Tuning a nanobody against a plant phosphotransfer protein

The target is a histidine-containing phosphotransfer protein from flowering plants: MEYSNLRHRAADMRKSLFDQGYLDEQFYQLEELQDEVSPNFVEEVVTLFFRDSARLISNIEQTLDKCPQDFVKLDAYVHQLKDSSSSIGASRVKNACTLCREYCDEKNLEGCLKLFHKLKREHAVLRQKLGSYFQLLRQVGPMEIATRPSM

The starting nanobody, numbered sequentially along its chain, is: QVQLVESGGGLVQAGDSLRLSCAASGRGFRYYTVGWFRQALGKEREFVAVINAFGGRTYYTDSVKGRFTISRDNAKNTVYLQMNSLKPEDTAVYYCARLFFDDGLEEVGPSDFDYWGQGTQVTVSS

Structure prediction before any mutation:
Amino acid sequence: MEYSNLRHRAADMRKSLFDQGYLDEQFYQLEELQDEVSPNFVEEVVTLFFRDSARLISNIEQTLDKCPQDFVKLDAYVHQLKDSSSSIGASRVKNACTLCREYCDEKNLEGCLKLFHKLKREHAVLRQKLGSYFQLLRQVGPMEIATRPSM
Amino acid sequence: QVQLVESGGGLVQAGDSLRLSCAASGRGFRYYTVGWFRQALGKEREFVAVINAFGGRTYYTDSVKGRFTISRDNAKNTVYLQMNSLKPEDTAVYYCARLFFDDGLEEVGPSDFDYWGQGTQVTVSS
């Protein structure tokens, strides 16, 4: 009973992440790579993503603080964050990056700052939601959830 | 089955540039650390450069720092090695290889990598 409830909550949480646009189809492609040899592959990749993206966000903050008119450097960091977000299906973060890059192309600092704030919010929310999801998956057990496509 | 195919090697003069490509077949390449190694005639295979799955962390052997740049395009399942200011000492067969996890990029060696390409020859004449 309690175990069955955990499975339903994990499935519901995963479905909600897709329905609300936090994740897209690329996340499903990532899940398909997890197996008995690499039973924590998805969580490990997501952990590496958040470590790397936190560094990128810090670099963007420093650039905006010290060299706010260096749109080439801003665009390069945001481009990296867009690419890594795409690799795990982090569609809300990816979309904020795309819009931020458009403002960088226009040399519109106010737009860049606004979208960077939105990007940080989406990133933080995704980190918390995926953290909660993986914590729940640990209670349910490996492999039972990773093979359940929601789409 | 995973296949890694290097390309872009050739014969060039000292001071020239080359760009090597490592293209992968199979799913999941974008989630792995990729390294470049080289082996000169009569020598052991040595580390050149490594890039993590997300492209934000790179490390280079000292003899190539400032001259070589590793990069990746995960949409194309391809890793690149841009080699500038080539020297005769850079002459070698260049191999790309894949590491299953990207823990501790500073101390990777050939035994850490699980799949290897066939290599591409780079020859730099004086």

All structures and outcomes here are computed rather than measured, and real binding may differ.

True or false: serine in place of the binder's Gly55 boosts affinity? False; predicted affinity falls sharply. This CDR2 glycine only grazes the target's Gln80, and with serine the binder has no reliable placement. So faint a contact does not explain the loss.

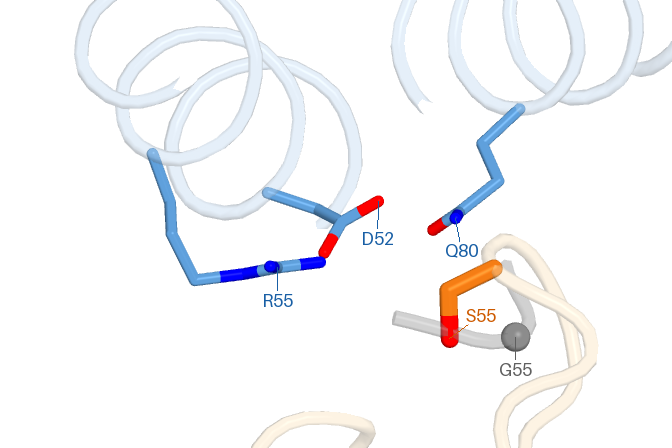
Serine in place of Gly55 near target Asp52, Arg55 and Gln80, with old side chains gray, new ones orange and target residues blue. These views use one predicted model apiece and draw its polar contacts as dashes; the text goes by what most predictions agree on, which may be fewer bonds.

Does that same serine improve or spoil binding when joined by proline in place of Ala53 and leucine in place of Phe100? The trio improves predicted binding and becomes the running best. In CDR2, Pro53 rests on the target's Leu48, where alanine had no lasting contact, and Ser55 lies against target Asp52 and Leu56. In CDR3, Leu100 keeps the contact with target Phe41 and adds Glu44. The backbone of binder Phe54 also gains a hydrogen bond to target Ser84. Proline may shape the loop so that serine fits, but no swap can be credited alone.

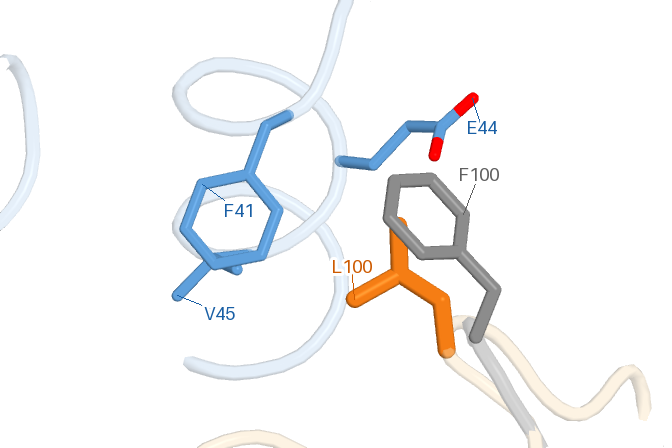
Leucine in place of Phe100 near target Phe41, Glu44 and Val45, with the old binder laid onto the new pose.

Would tyrosine in place of Phe54, methionine in place of Leu100 and arginine in place of Phe101 make the binder worse or better? Much worse, in the prediction, with no dependable pose. Phe54 sits among the target's Val45, Leu48, Phe49 and Ile88, an oily patch that may not welcome a hydroxyl. The two CDR3 swaps also alter side chains that touch target Glu44, so the cause is uncertain.

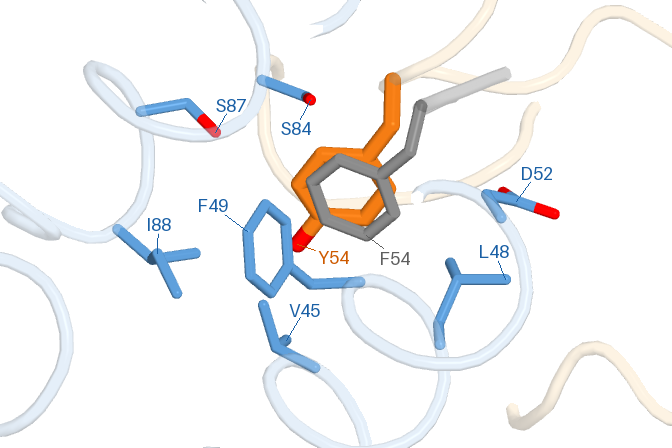
Tyrosine in place of Phe54 among target Val45, Leu48, Phe49 and Ile88.

Do phenylalanine in place of Tyr31 and histidine in place of Arg57 give a better or a worse binder? A far worse one, as modelled. In CDR1, Phe31 keeps the ring's contacts with target Leu30, Leu33, Phe41 and Val45 but loses hydrogen bonds to target Gln26 and the Ser87 backbone. In CDR2, His57 hardly reaches target Arg55, which Arg57 leaned on despite their shared charge. The missing hydroxyl is a plausible cause, though this round does not isolate it.

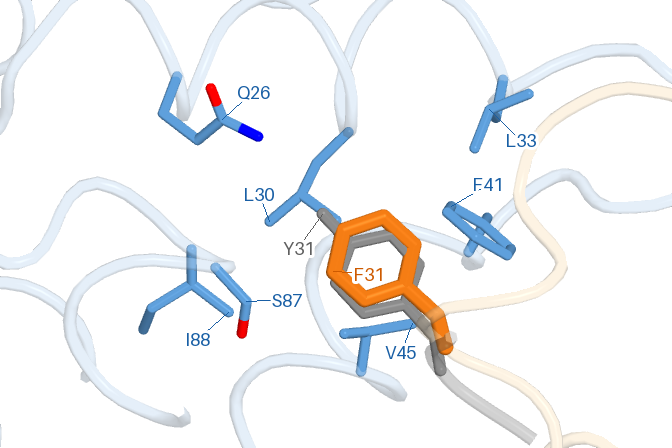
Phenylalanine in place of Tyr31 near target Gln26, Leu30, Phe41 and Ser87.

Do proline in place of Gly28, asparagine in place of Thr33 and aspartate in place of Ser55 raise, lower or preserve the binder's affinity? They lower predicted affinity. Pro28 in CDR1 settles against target Leu33, while binder position 33 still has no steady contact. Asp55 puts a negative charge beside the target's Asp52, and binder Pro53 loses touch with target Leu48. Repulsion may be unsettling CDR2.

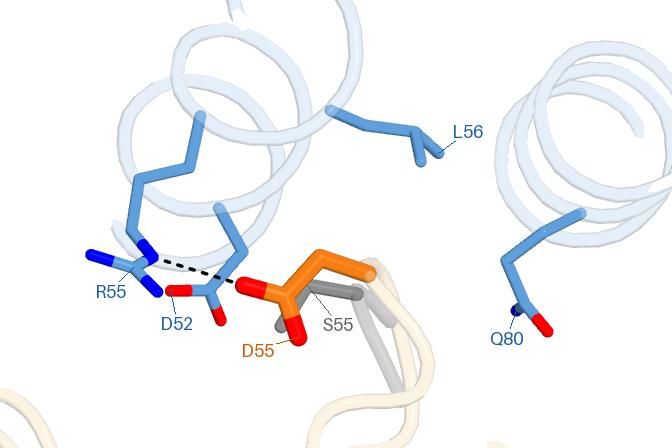
Aspartate in place of Ser55 near target Asp52, Arg55 and Leu56.

True or false: serine in place of Tyr31, arginine in place of Phe54 and glycine in place of Asp102 strengthen the binder's hold? False; modelled binding is far weaker, and no convincing pose emerges. These swaps strip two aromatic rings from largely nonpolar target surfaces and remove a CDR3 salt bridge to target Arg51. Any of these losses could contribute.

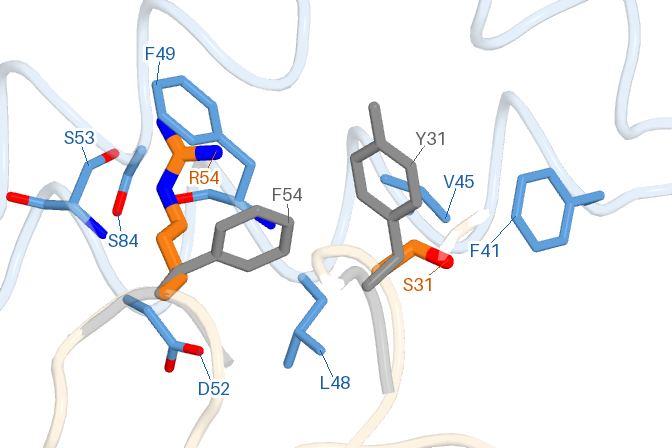
Arginine in place of Phe54 and serine in place of Tyr31, laid onto the earlier pose near target Phe41, Val45 and Phe49.

Does asparagine in place of the binder's Asp102 tend to improve or spoil binding? It seems to do neither in the prediction, and the running best stands. Aspartate makes a salt bridge and a backbone hydrogen bond with target Arg51, whereas asparagine merely brushes target Leu48. The charge pair appears dispensable, perhaps because water competes well for both partners.

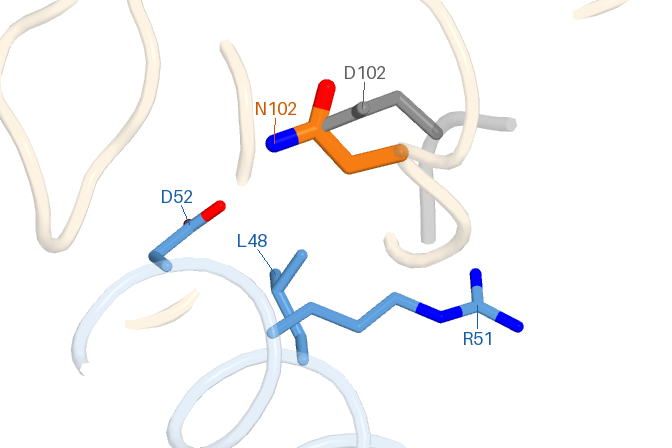
Asparagine in place of Asp102 near target Leu48, Arg51 and Asp52.

Would the binder fare worse or better with tryptophan in place of Tyr32 and isoleucine in place of Phe54? Far worse, by computation, and its placement becomes uncertain. Tyr32 lies against target Phe41, where a larger ring may not fit. Isoleucine keeps position 54 hydrophobic, but its short, branched shape may not span the target surface from Val45 to Ile88 as a flat ring does.

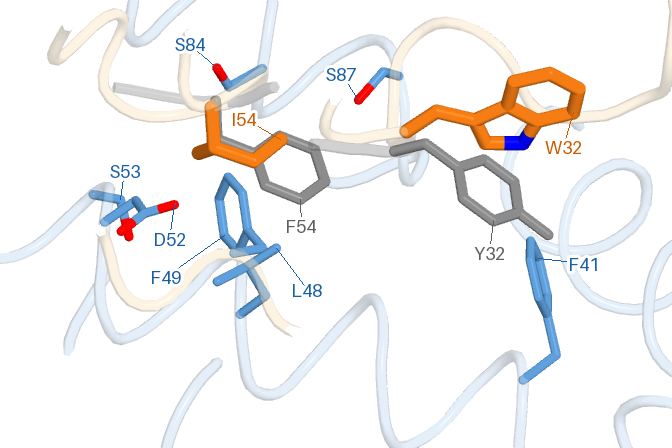
Isoleucine in place of Phe54 and tryptophan in place of Tyr32, laid onto the earlier pose near target Phe41, Leu48 and Phe49.

Is this a better or a worse binder with histidine in place of Asn52 and tyrosine in place of Ser55? A much worse one is predicted, with no settled pose. Binder Asn52 hydrogen-bonds to target Asp52, and Ser55 tucks against that aspartate and target Leu56. Two bulky rings may crowd this close approach.

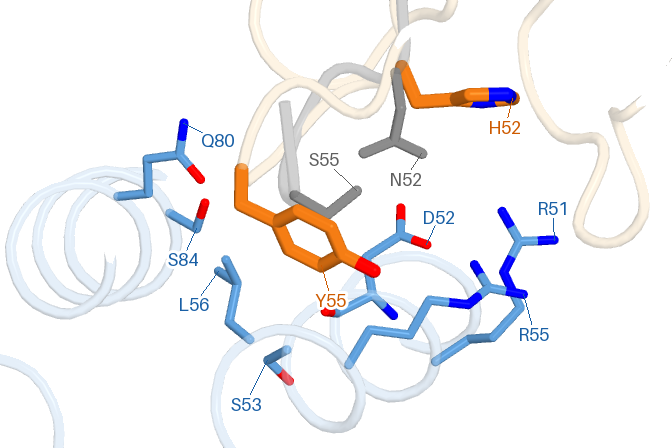
Tyrosine in place of Ser55 and histidine in place of Asn52, laid onto the earlier pose near target Asp52, Arg55 and Leu56.

Is the binder's affinity raised, lowered or preserved by glutamine in place of Arg57, valine in place of Asp102 and tyrosine in place of Asp103? Computed affinity is greatly lowered. Tyr103 reaches target Asp52 and Arg55, but Val102 loses target Arg51 and Gln57 only skims target His79. The binder shifts, breaking links from its Arg27 to target Glu32 and from its Asn52 to target Asp52. The new contacts apparently cannot offset the wider disruption.

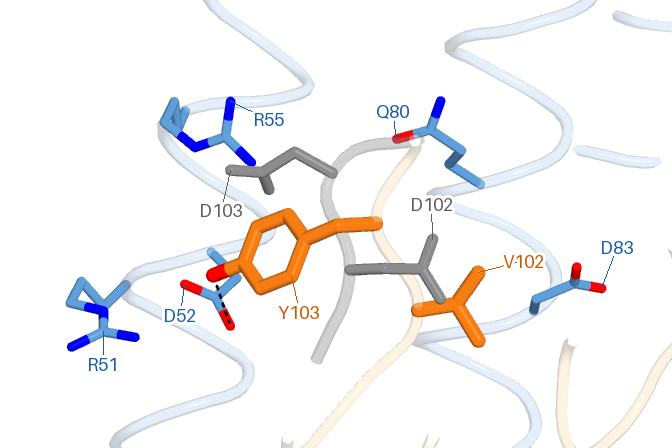
Tyrosine in place of Asp103 and valine in place of Asp102 near target Arg51, Asp52 and Arg55, with the old binder laid onto the new pose.

True or false: the binder gains affinity with glycine in place of both Phe54 and Ser55, plus tyrosine in place of Asp102? False; expected affinity goes down. Neither glycine holds a steady contact, and Tyr102 only grazes target Arg51 and Asp52. The pose moves, and fresh contacts, such as binder Leu100 with target Leu48, seem too little to replace the buried ring.

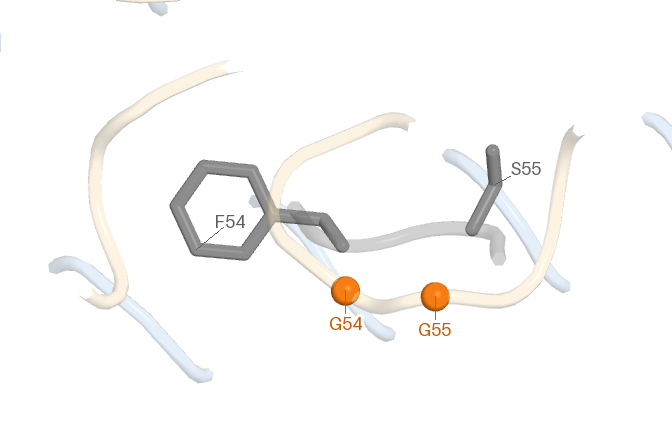
Glycine in place of both Phe54 and Ser55, with the old binder laid onto the new pose.

Do serine in place of Thr33 and methionine in place of Ser55 improve or spoil the binder's grip? They badly spoil predicted binding, leaving no trustworthy pose. Thr33 has no regular target partner, so suspicion falls on methionine, which may be too long for the space beside target Asp52 and Leu56. An effect of Ser33 on loop shape remains possible.

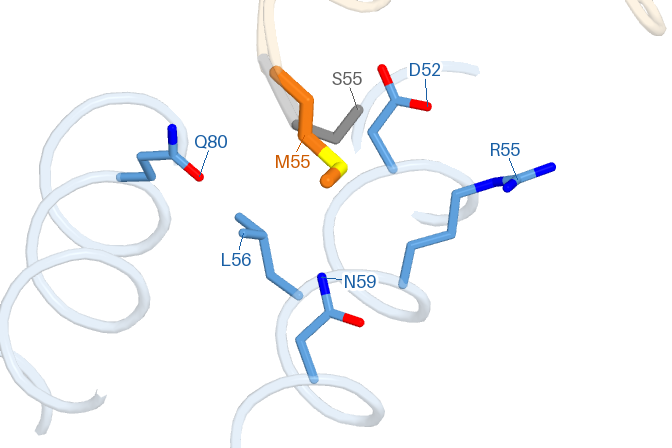
Methionine in place of Ser55 near target Asp52, Leu56 and Gln80.

Would leucine in place of Tyr32 and serine in place of Asp103 leave the binder worse or better? Much worse, as computed. Leu32 no longer reaches target Phe41, and Ser103 gives up a faint touch on target Arg51. The binder shifts, and its Phe54 loses target Val45 and Asp52. Tyr32 may help position the whole interface, although it does not change alone.

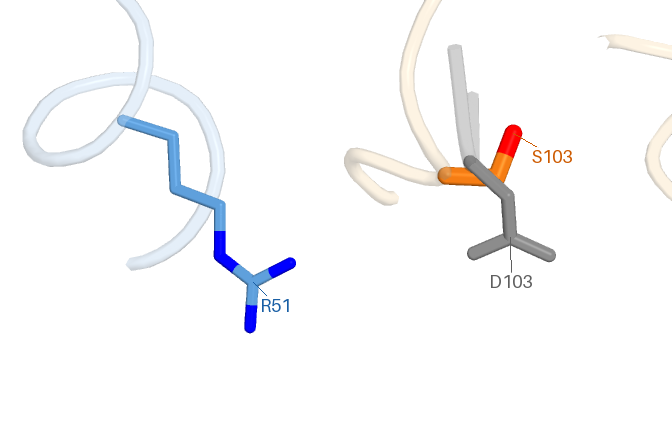
Serine in place of Asp103 near target Arg51.

Does glycine in place of Phe101 make a better or a worse binder? A better one in the prediction, and it becomes the running best. The CDR3 ring lay across target Glu44, Thr47 and Leu48, whereas glycine just brushes Leu48. The contacts do not explain the gain. Perhaps the ring fits this partly polar surface awkwardly, or glycine lets the loop relax.

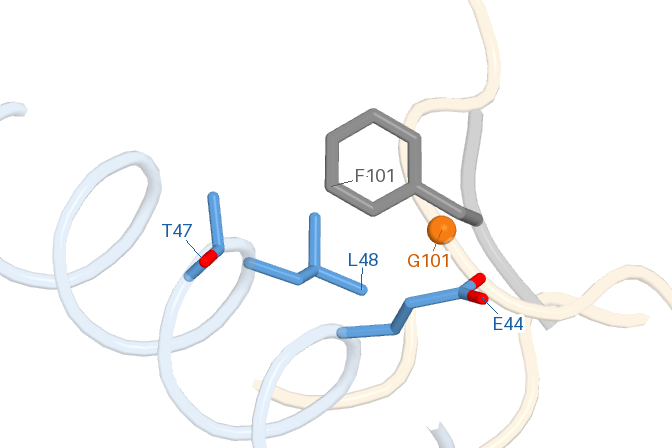
Glycine in place of Phe101 near target Glu44, Thr47 and Leu48.

Does glutamate in place of the binder's Gly109 raise, lower or preserve binding? It preserves modelled binding, and the running best is unchanged. Neither residue at this CDR3 position steadily touches the target. Binder Asp102 picks up a contact with target Leu48, to no evident benefit.

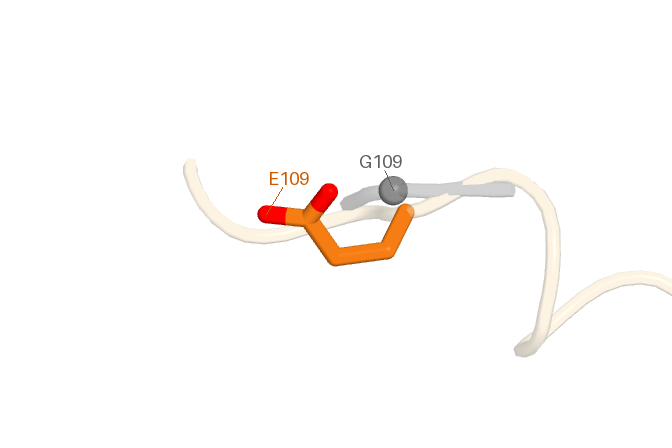
Glutamate in place of Gly109, with no target residue close enough to draw.

True or false: serine in place of the binder's Arg27 boosts affinity? False; predicted affinity stays about level, and arginine is kept. This CDR1 arginine makes a salt bridge with target Glu32, hydrogen-bonds to Gln29 and leans on Leu33, while serine retains only a light touch on Leu33. Those polar links may be too exposed to water to add much.

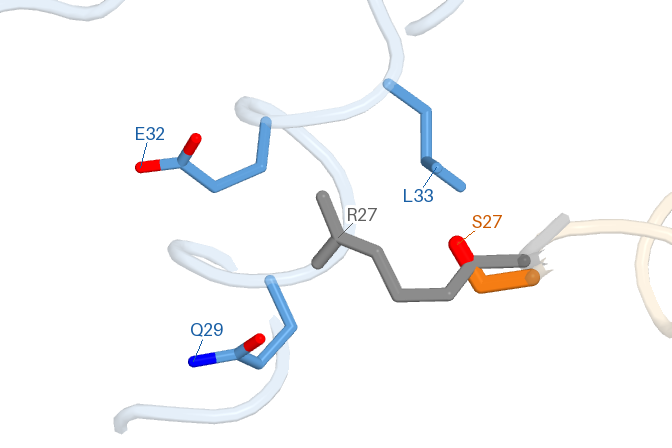
Serine in place of Arg27 near target Gln29, Glu32 and Leu33.

Is the binder improved or spoiled by glycine in place of both Arg27 and Ser55, with arginine in place of Tyr32? Its computed binding is severely spoiled, and no clear pose remains. Since position 27 tolerates serine, likelier causes are a charge replacing the ring beside target Phe41, or the loss of Ser55 against target Asp52 and Leu56. Two added glycines could also loosen the loops.

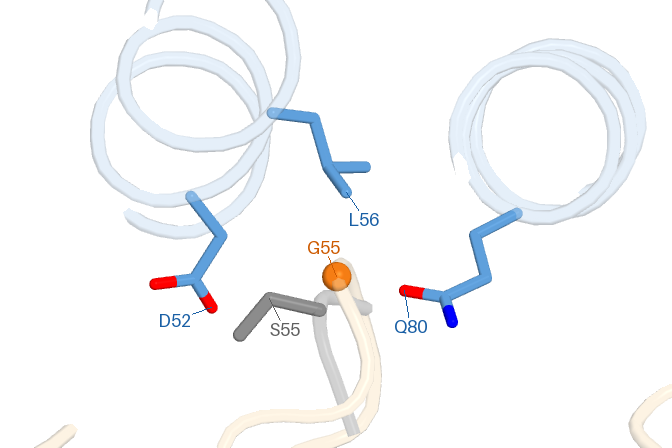
Glycine in place of Ser55 near target Asp52, Leu56 and Gln80.

Would leucine in place of Asn52 and glutamate in place of Gly109 make the binder worse or better? Better, as predicted, and both join the running best. Leu52 gives up the hydrogen bond to target Asp52 and lightly touches target Leu48. Binder Ser55 now hydrogen-bonds to target Asp52 and Arg55, though binder Phe54 loses its backbone bond to target Ser84. Glu109 still has no steady contact and made little difference alone, so leucine probably drives the gain, perhaps by letting serine take over the polar contacts.

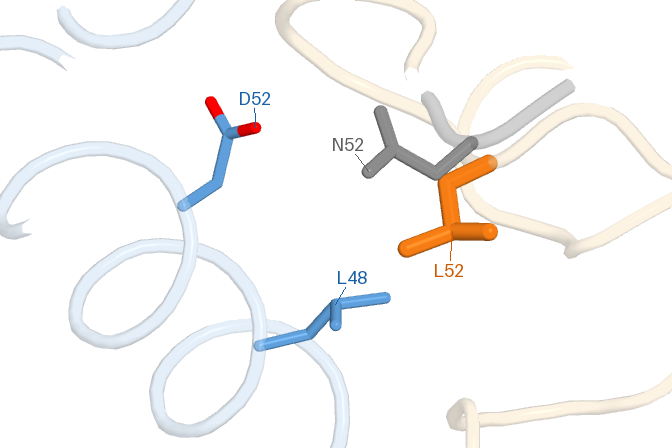
Leucine in place of Asn52 near target Leu48 and Asp52.

The best design overall carries Leu52, Pro53, Ser55, Leu100, Gly101 and Glu109. Its interface is modelled with confidence, and it is predicted to bind far better than the start.

Its sequence is: QVQLVESGGGLVQAGDSLRLSCAASGRGFRYYTVGWFRQALGKEREFVAVILPFSGRTYYTDSVKGRFTISRDNAKNTVYLQMNSLKPEDTAVYYCARLLGDDGLEEVEPSDFDYWGQGTQVTVSS

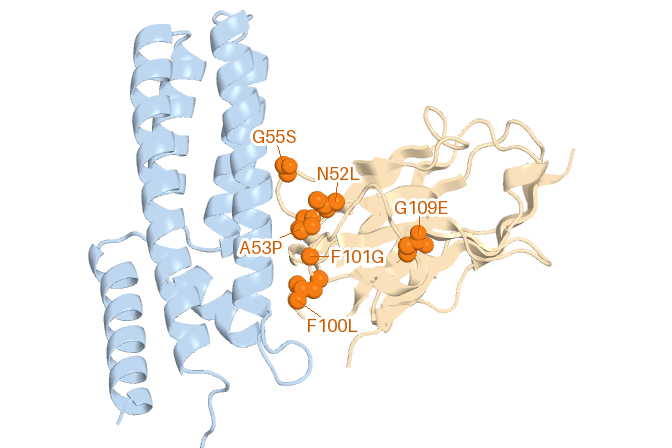
The whole final complex, with the target pale blue, the binder pale orange and side chains that differ from the start as orange spheres.

The predictions favor a binder that lays aromatic rings on the target's helices. Binder Tyr31 covers target Leu30, Leu33, Phe41 and Val45 while hydrogen-bonding to Gln26 and the Ser87 backbone. Binder Tyr32 meets target Phe41, and binder Phe54 fills the patch around target Val45, Leu48, Phe49 and Ile88. Every round that replaces one of these rings fares worse, though always with other swaps present, so keeping all three is the safer choice.

Near the target's Asp52, the predictions favor a CDR2 with a small hydrogen-bonding serine at 55, accompanied by Pro53 and Leu52. Context matters, since that serine alone harms the starting design. Bulky or acidic side chains at 55 appear only in losing designs and are best avoided.

In CDR3, the favored pairing is leucine at 100, against target Phe41 and Glu44, with glycine rather than a large ring at 101. The salt bridges from binder Arg27 and Asp102 can each go at little predicted cost, which suggests that ring placement and loop fit matter more here than charge pairing.